Biochemist: A phenylalanine on a target loop meets several side chains of the minibinder's first helix. The target is an SseB family protein from Motilimonas.

Target sequence: MTQAIQTPLRTLLAGLENAPSSQDTLWPIFLNTLFHVPLNKVNTATGQQFTLALAPSKVNENVKSLLVSEDKADVALFSSEVTQVQGGELIQRLPAGVELILPFGENAFTISAETVTWLRQNAVPA

Starting binder: SPFRDFPLYDVLVNFLLARLAFRGYKGISEEEMRRFLDEESAKLPPGEGNARGYRAILREWFREWRARQ

In silico complex, binder last:
């Protein structure tokens, strides 16, 4: 019934199934995409703080995963606290050893921690 | 392909478990959760096996699990 609105990023990801993608096209679109990012609320001595709602990686026990999406509903079940961050800012602010998981149809698109590091070194924030 | 490493529902189960552990919940059966997801996701209309569909199912599972506590 209700469907997520197709976006430039999701259109590009759909095309990857049928042809090798150009990184020249993918990463500029990712960096300019606005993502909802789930947070955990932590009460500290100085008040409330928010941390990324990380999970263990399914492929590398030394890596944490962060689920992000252009659609808030995709991440809201896993946190009541959600912020919006542009892709370029997101990769600059992630801790080392975090991979990004983007829901896409019945699967997930994964940006490895190594790719995040590469993007941080080679991308210019918008 | 690095772009399609996991079925989405495996990813969503993983994040729900991490969230529940962070909030201190105990006694969660991952097997029960996955069985529920498998059964309910098989009922989804074509094209509804996406994040919205799986999220709705997992929300229902969590509501029922909490009611049993």
């Amino acid at each position: 019934m209700t469907q997520a609105i197709q976006t430039p990023l999701r259109t590009l990801l759909a095309g990857l199934e049928n042809a090798p993608s150009s990184q020249d096209t993918l990463w500029p679109i990712f960096l300019n995409t606005l993502f909802h990012v789930p947070l955990n609320k932590v009460n500290t001595a100085t008040g409330q703080q928010f941390t990324l709602a990380l999970a263990p990686s399914k492929v590398n026990e030394n890596v944490k995963s962060l689920l992000v999406s252009e659609d808030k509903a995709d991440v809201a079940l896993f946190s009541s606290e959600v912020t919006q961050v542009q892709g370029g800012e997101l990769i600059q602010r992630l801790p080392a050893g975090v991979e990004l998981i983007l829901p896409f149809g019945e699967n997930a698109f994964t940006i490895s921690a190594e790719t995040v590091t590469w993007l941080r070194q080679n991308a210019v924030p918008a | 392909s690095p772009f399609r490493d996991f079925p989405l529902y495996d990813v969503l189960v993983n994040f729900l478990l991490a969230r529940l552990a962070f909030r201190g919940y105990k006694g969660i059966s991952e097997e029960e959760m996955r069985r529920f997801l498998d059964e309910e996701s098989a009922k989804l209309p074509p094209g509804e096996g996406n994040a919205r569909g799986y999220r709705a199912i997992l929300r229902e599972w969590f509501r029922e699990w909490r009611a049993r506590q």

Structural biologist: That residue is the target's Phe78. Every structure and outcome here is computed, with no measured affinity behind it.

Biochemist: Does the binder mutation G49R leave binding unchanged?

Structural biologist: No, predicted binding goes up. The loop glycine only grazes the target's Glu106, whereas arginine rests against it, plausibly helped by their opposite charges. The binder's Arg55 also gains a salt bridge to target Asp74. This mutant becomes the working design.

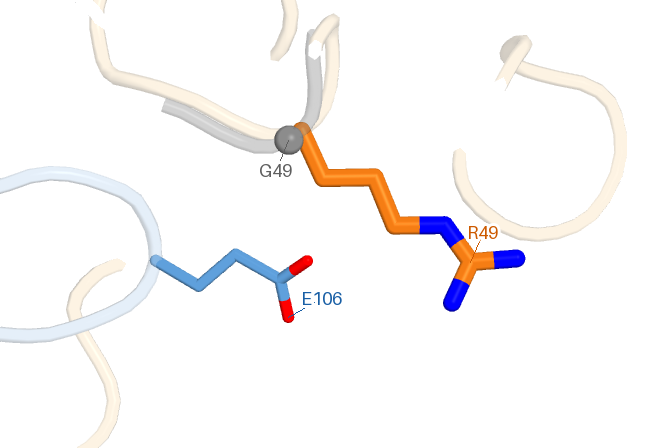
G49R beside target Glu106, with the old residue gray, the new one orange and the target blue. Only one of the repeated predictions is pictured each time, with dashes for its possible hydrogen bonds; the text counts only contacts that most of the models share.

Biochemist: How does the S1N mutant bind compared with the working design?

Structural biologist: About equally, by prediction, so Ser1 stays. Serine skims target Glu17, while asparagine hydrogen-bonds to target Gln23. A bond at an exposed chain end may gain little over bonding to water.

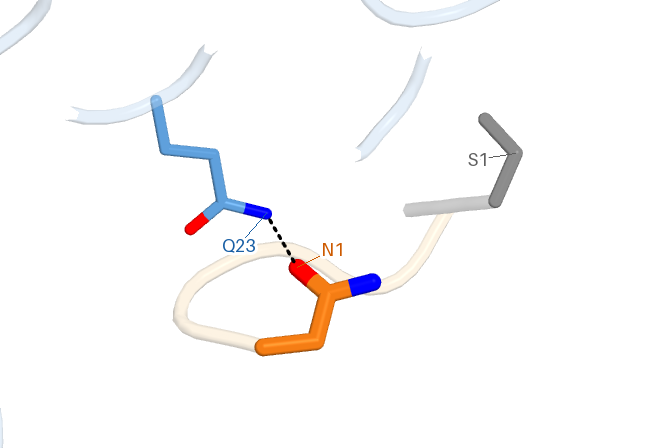
S1N near target Gln23, with the old binder laid onto the new pose.

Biochemist: True or false: F15I strengthens binding.

Structural biologist: False; predicted binding gets far weaker. Phe15, on the binder's first helix, nestles among target Ala55, Ser65, Leu66, Leu67, Phe78 and Ile101. Isoleucine keeps only Leu67. It is hydrophobic too, but apparently lacks the ring's reach and flat shape.

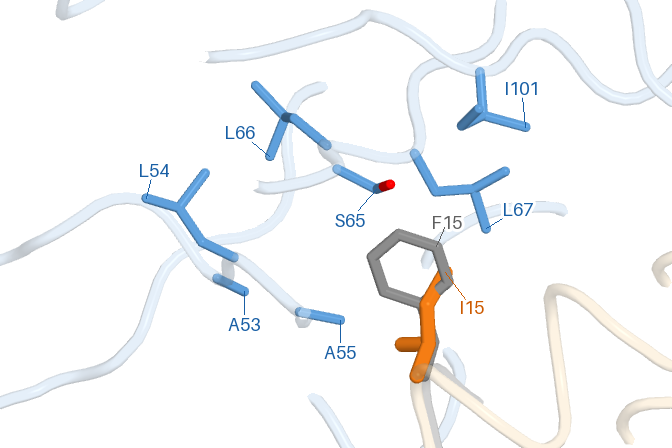
F15I among target Ala55, Leu67 and Ile101.

Biochemist: Up, down or flat: how does F15A affect binding?

Structural biologist: Down, and sharply, in the prediction. Alanine gives up the ring's packing and scarcely reaches target Ala55, probably leaving that largely nonpolar pocket unfilled.

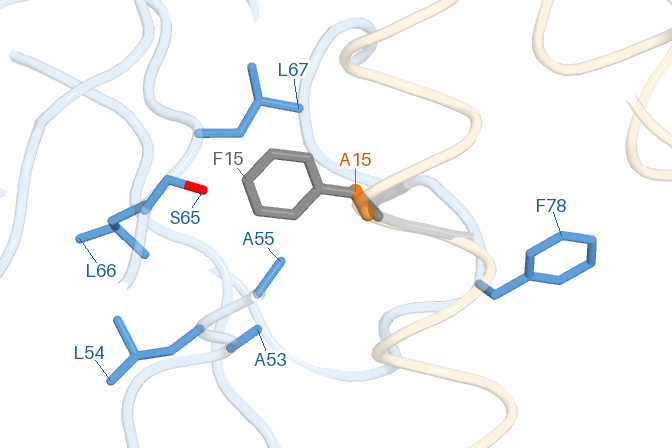
F15A among target Ala55, Leu67 and Phe78.

Biochemist: Predict the consequence of L8F with R19E for target engagement.

Structural biologist: Weaker engagement is expected. Both lie in the first helix. Phe8 keeps leucine's contacts and adds target Leu67 and Asp74. Glu19 still hydrogen-bonds to the target backbone but loses arginine's hold on target Ser80, and binder Leu12 and Phe15 come away from target Phe78. Either mutation could be responsible.

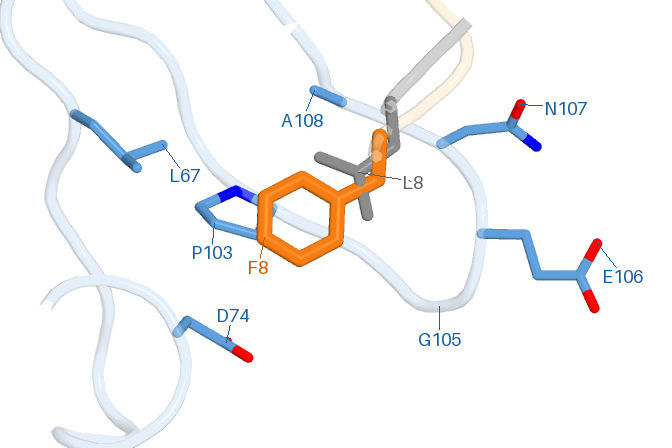
L8F near target Leu67, Asp74 and Pro103.

Biochemist: With S1H, does the binder become less sticky toward the target?

Structural biologist: No, it is predicted to be about equally sticky. Histidine finds no lasting partner, but serine's faint touch on target Glu17 is presumably little to lose. The working design keeps serine.

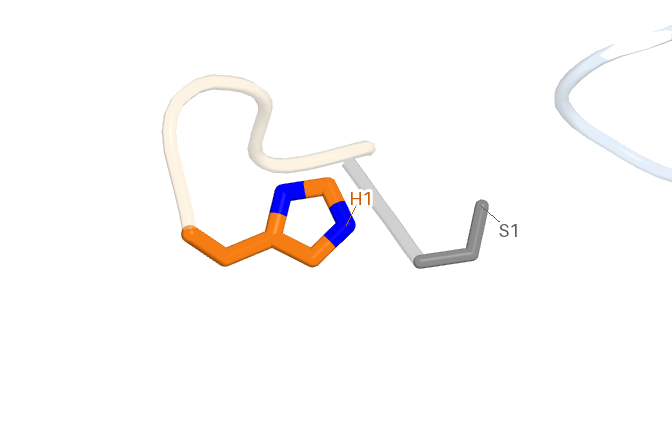
S1H, with the old binder laid onto the new pose and no target residue close enough to draw.

Biochemist: Does N50L leave binding unchanged?

Structural biologist: No, computed binding goes down. The loop asparagine lies against target Gly105. Leucine contacts target Glu106 instead, and binder Arg49 loses its packing there, so leucine may be displacing a useful neighbor.

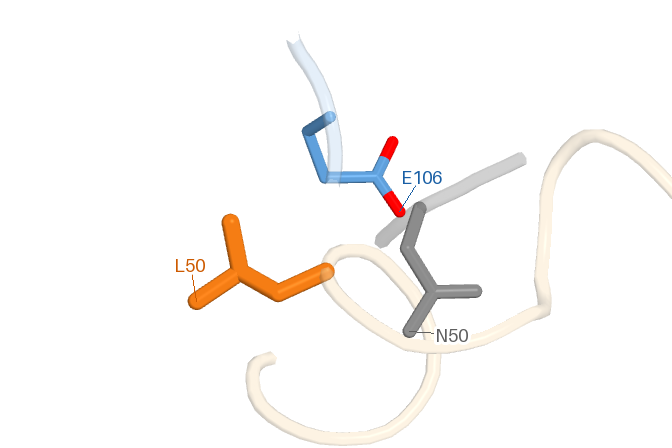
N50L beside target Glu106, with the old binder laid onto the new pose.

Biochemist: Describe how the A18I mutant compares with the working design.

Structural biologist: It is predicted to bind more weakly. This first-helix alanine sits against target Ala55, and isoleucine reaches target Pro56 as well. Despite the added contact, a branched side chain may be too bulky where the helix approaches so closely.

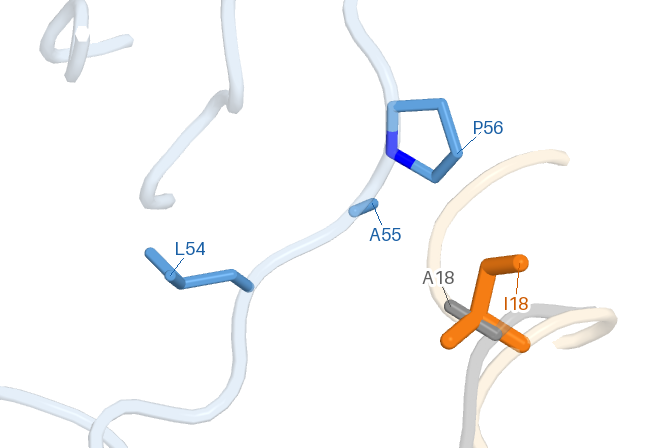
A18I beside target Leu54, Ala55 and Pro56.

Biochemist: True or false: F15Y strengthens binding.

Structural biologist: False; modelled binding gets weaker. Tyrosine hydrogen-bonds to the backbone of target Ala53 but loses target Ser65, Leu66, Phe78 and Ile101. Accommodating the hydroxyl seems to unseat the ring.

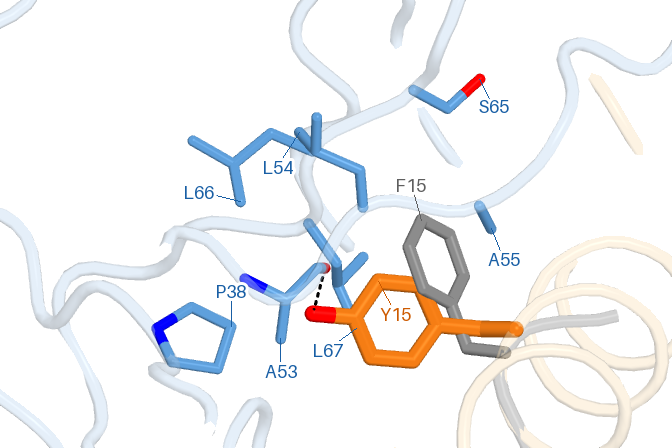
F15Y among target Ala53, Ala55 and Leu67.

Biochemist: Up, down or flat for S1Y?

Structural biologist: Down, by prediction. Tyrosine trades serine's glancing contact with target Glu17 for packing against target Gln23. The contacts don't explain the decline.

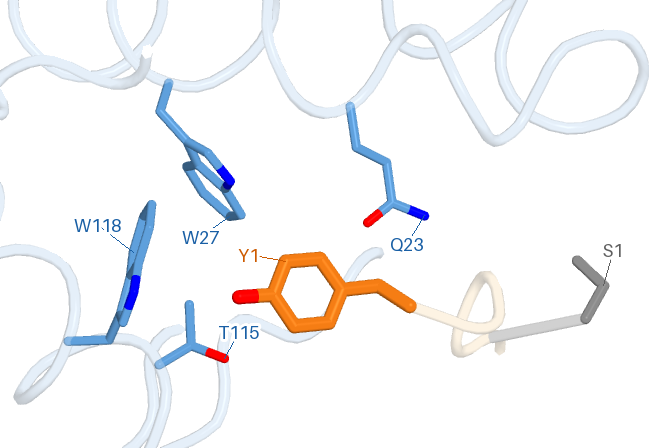
S1Y near target Gln23 and Trp27, with the old binder laid onto the new pose.

Biochemist: What should F6Y with R49Y do to engagement?

Structural biologist: Much weaker engagement is predicted. In the binder's strand, Phe6 touches target Val59 and makes a backbone hydrogen bond with target Ala108. Tyr6 loses both and leans on target Lys58. Meanwhile Tyr49 drops arginine's contact with target Glu106. Both losses could matter, and this mutant cannot separate them.

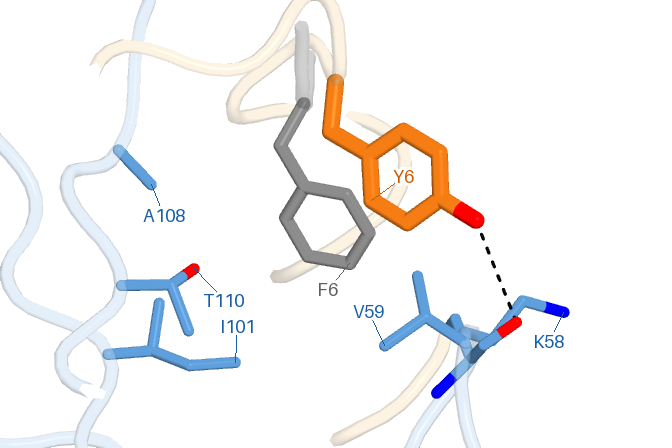
F6Y near target Lys58, Val59 and Ala108.

Biochemist: With D5R and R55L together, does the binder become less sticky?

Structural biologist: No, it is predicted to become stickier. In the strand, Asp5 has no steady partner, whereas Arg5 lies against target Asn107 and Phe109. In the third helix, Leu55 gives up arginine's bonds to target Ala73 and Asp74, packing instead against target Asp74 and Leu77. Added packing may outweigh a salt bridge, though neither mutation can take the credit alone. Both join G49R in the working design.

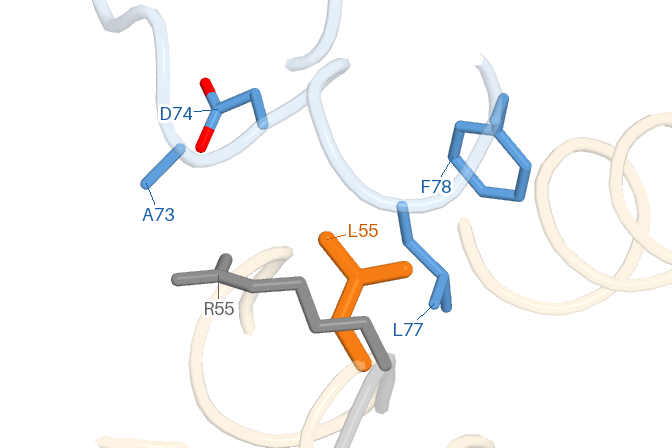
R55L near target Ala73, Asp74, Leu77 and Phe78.

Biochemist: Does F6V leave binding unchanged?

Structural biologist: No, predicted binding goes up. Valine sheds the ring's contacts with target Val59 and Thr110, but keeps the backbone bond to target Ala108 and now packs against that residue. Valine favors strand geometry, which may steady this pairing. The working design takes F6V.

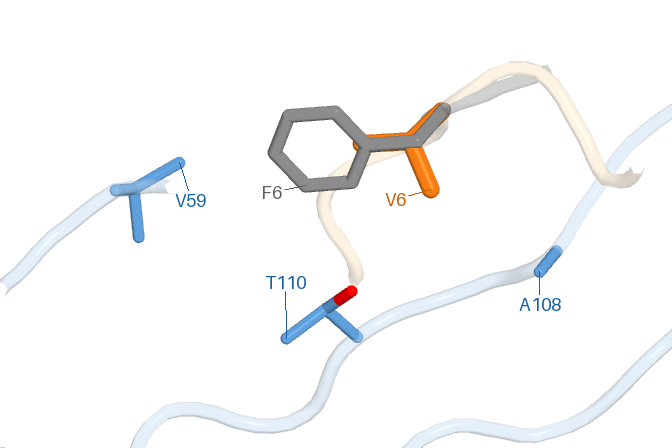
F6V beside target Val59, Ala108 and Thr110.

Biochemist: How does the L16I mutant bind by comparison?

Structural biologist: Much as the working design does, by prediction. Either side chain reaches target Phe78 from the first helix. Isoleucine adds target Leu77, but binder Leu12 and Phe15 lose touch with that phenylalanine, so the changes may cancel. Leu16 stays.

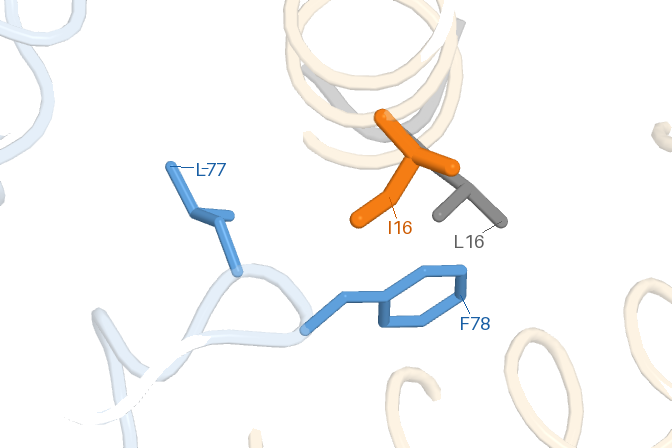
L16I beside target Leu77 and Phe78.

Biochemist: True or false: E64L strengthens binding.

Structural biologist: False; computed binding is essentially unchanged. Neither residue at this third-helix position makes sustained contact with the target, which probably explains the indifference. The mutation is not kept.

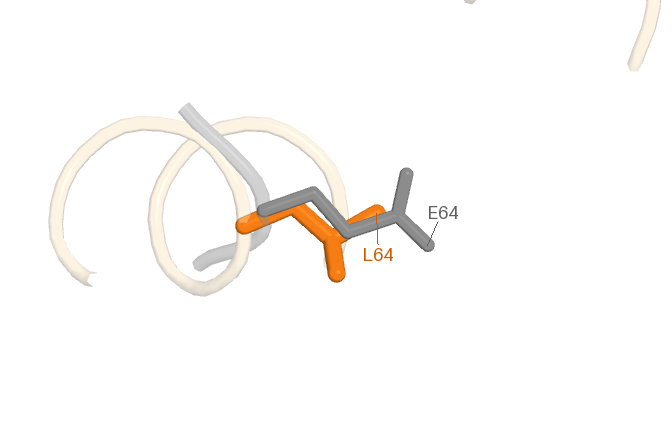
E64L, with no target residue near enough to draw.

Biochemist: Up, down or flat: F15Y on the present working design?

Structural biologist: Down, the prediction says. Tyrosine again bonds to the backbone of target Ala53, this time keeping most of the ring's contacts except target Ser65. The binder's Arg19 shifts from target Ser79 and Ser80 toward target Ala53 and Leu54. In both backgrounds, the hydroxyl appears to disturb more than it repays.

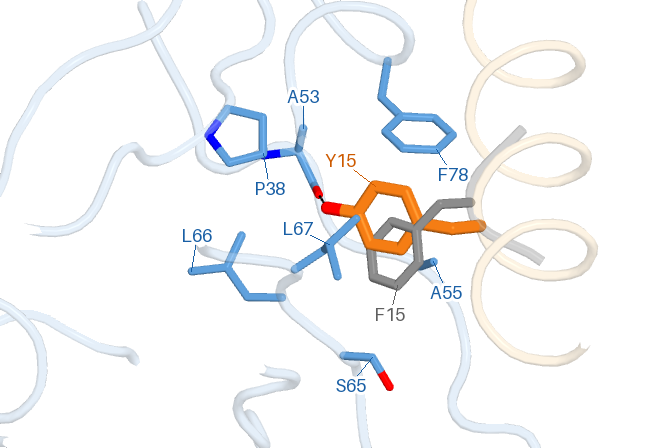
F15Y among target Ala53, Ala55, Leu67 and Phe78.

Biochemist: Which design ranks best overall?

Structural biologist: The one carrying D5R, F6V, G49R and R55L. It is predicted to bind far better than the start, with a confidently modelled interface.

Final binder: SPFRRVPLYDVLVNFLLARLAFRGYKGISEEEMRRFLDEESAKLPPGERNARGYLAILREWFREWRARQ

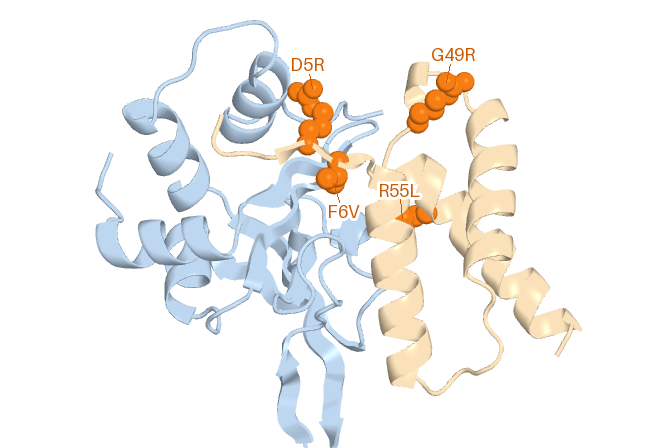
The final complex, with the target pale blue, the binder pale orange and the mutated side chains as orange spheres.

Biochemist: So what does this target want from a binder?

Structural biologist: The predictions favor phenylalanine at binder position 15, filling the pocket around target Ala55, Leu67 and Phe78. Along that helix, they favor a small alanine at 18 and accept leucine or isoleucine at 16. The best model also seats binder Phe3 against target Leu26, Trp27 and Phe109, although no mutant tests it.

They favor valine at binder position 6, with its backbone paired to target Ala108, and arginine at 49 against target Glu106, with binder Asn50 retained. The binder's Arg5 and Leu55 are supported only as a pair, as are its Leu8 and Arg19.

They disfavor a smaller or hydroxyl-bearing side chain at binder position 15, extra bulk at 18, leucine at 50, tyrosine at 1, and tyrosines at 6 and 49 together. An added contact or hydrogen bond does not by itself improve predicted binding, so judge each by what it displaces.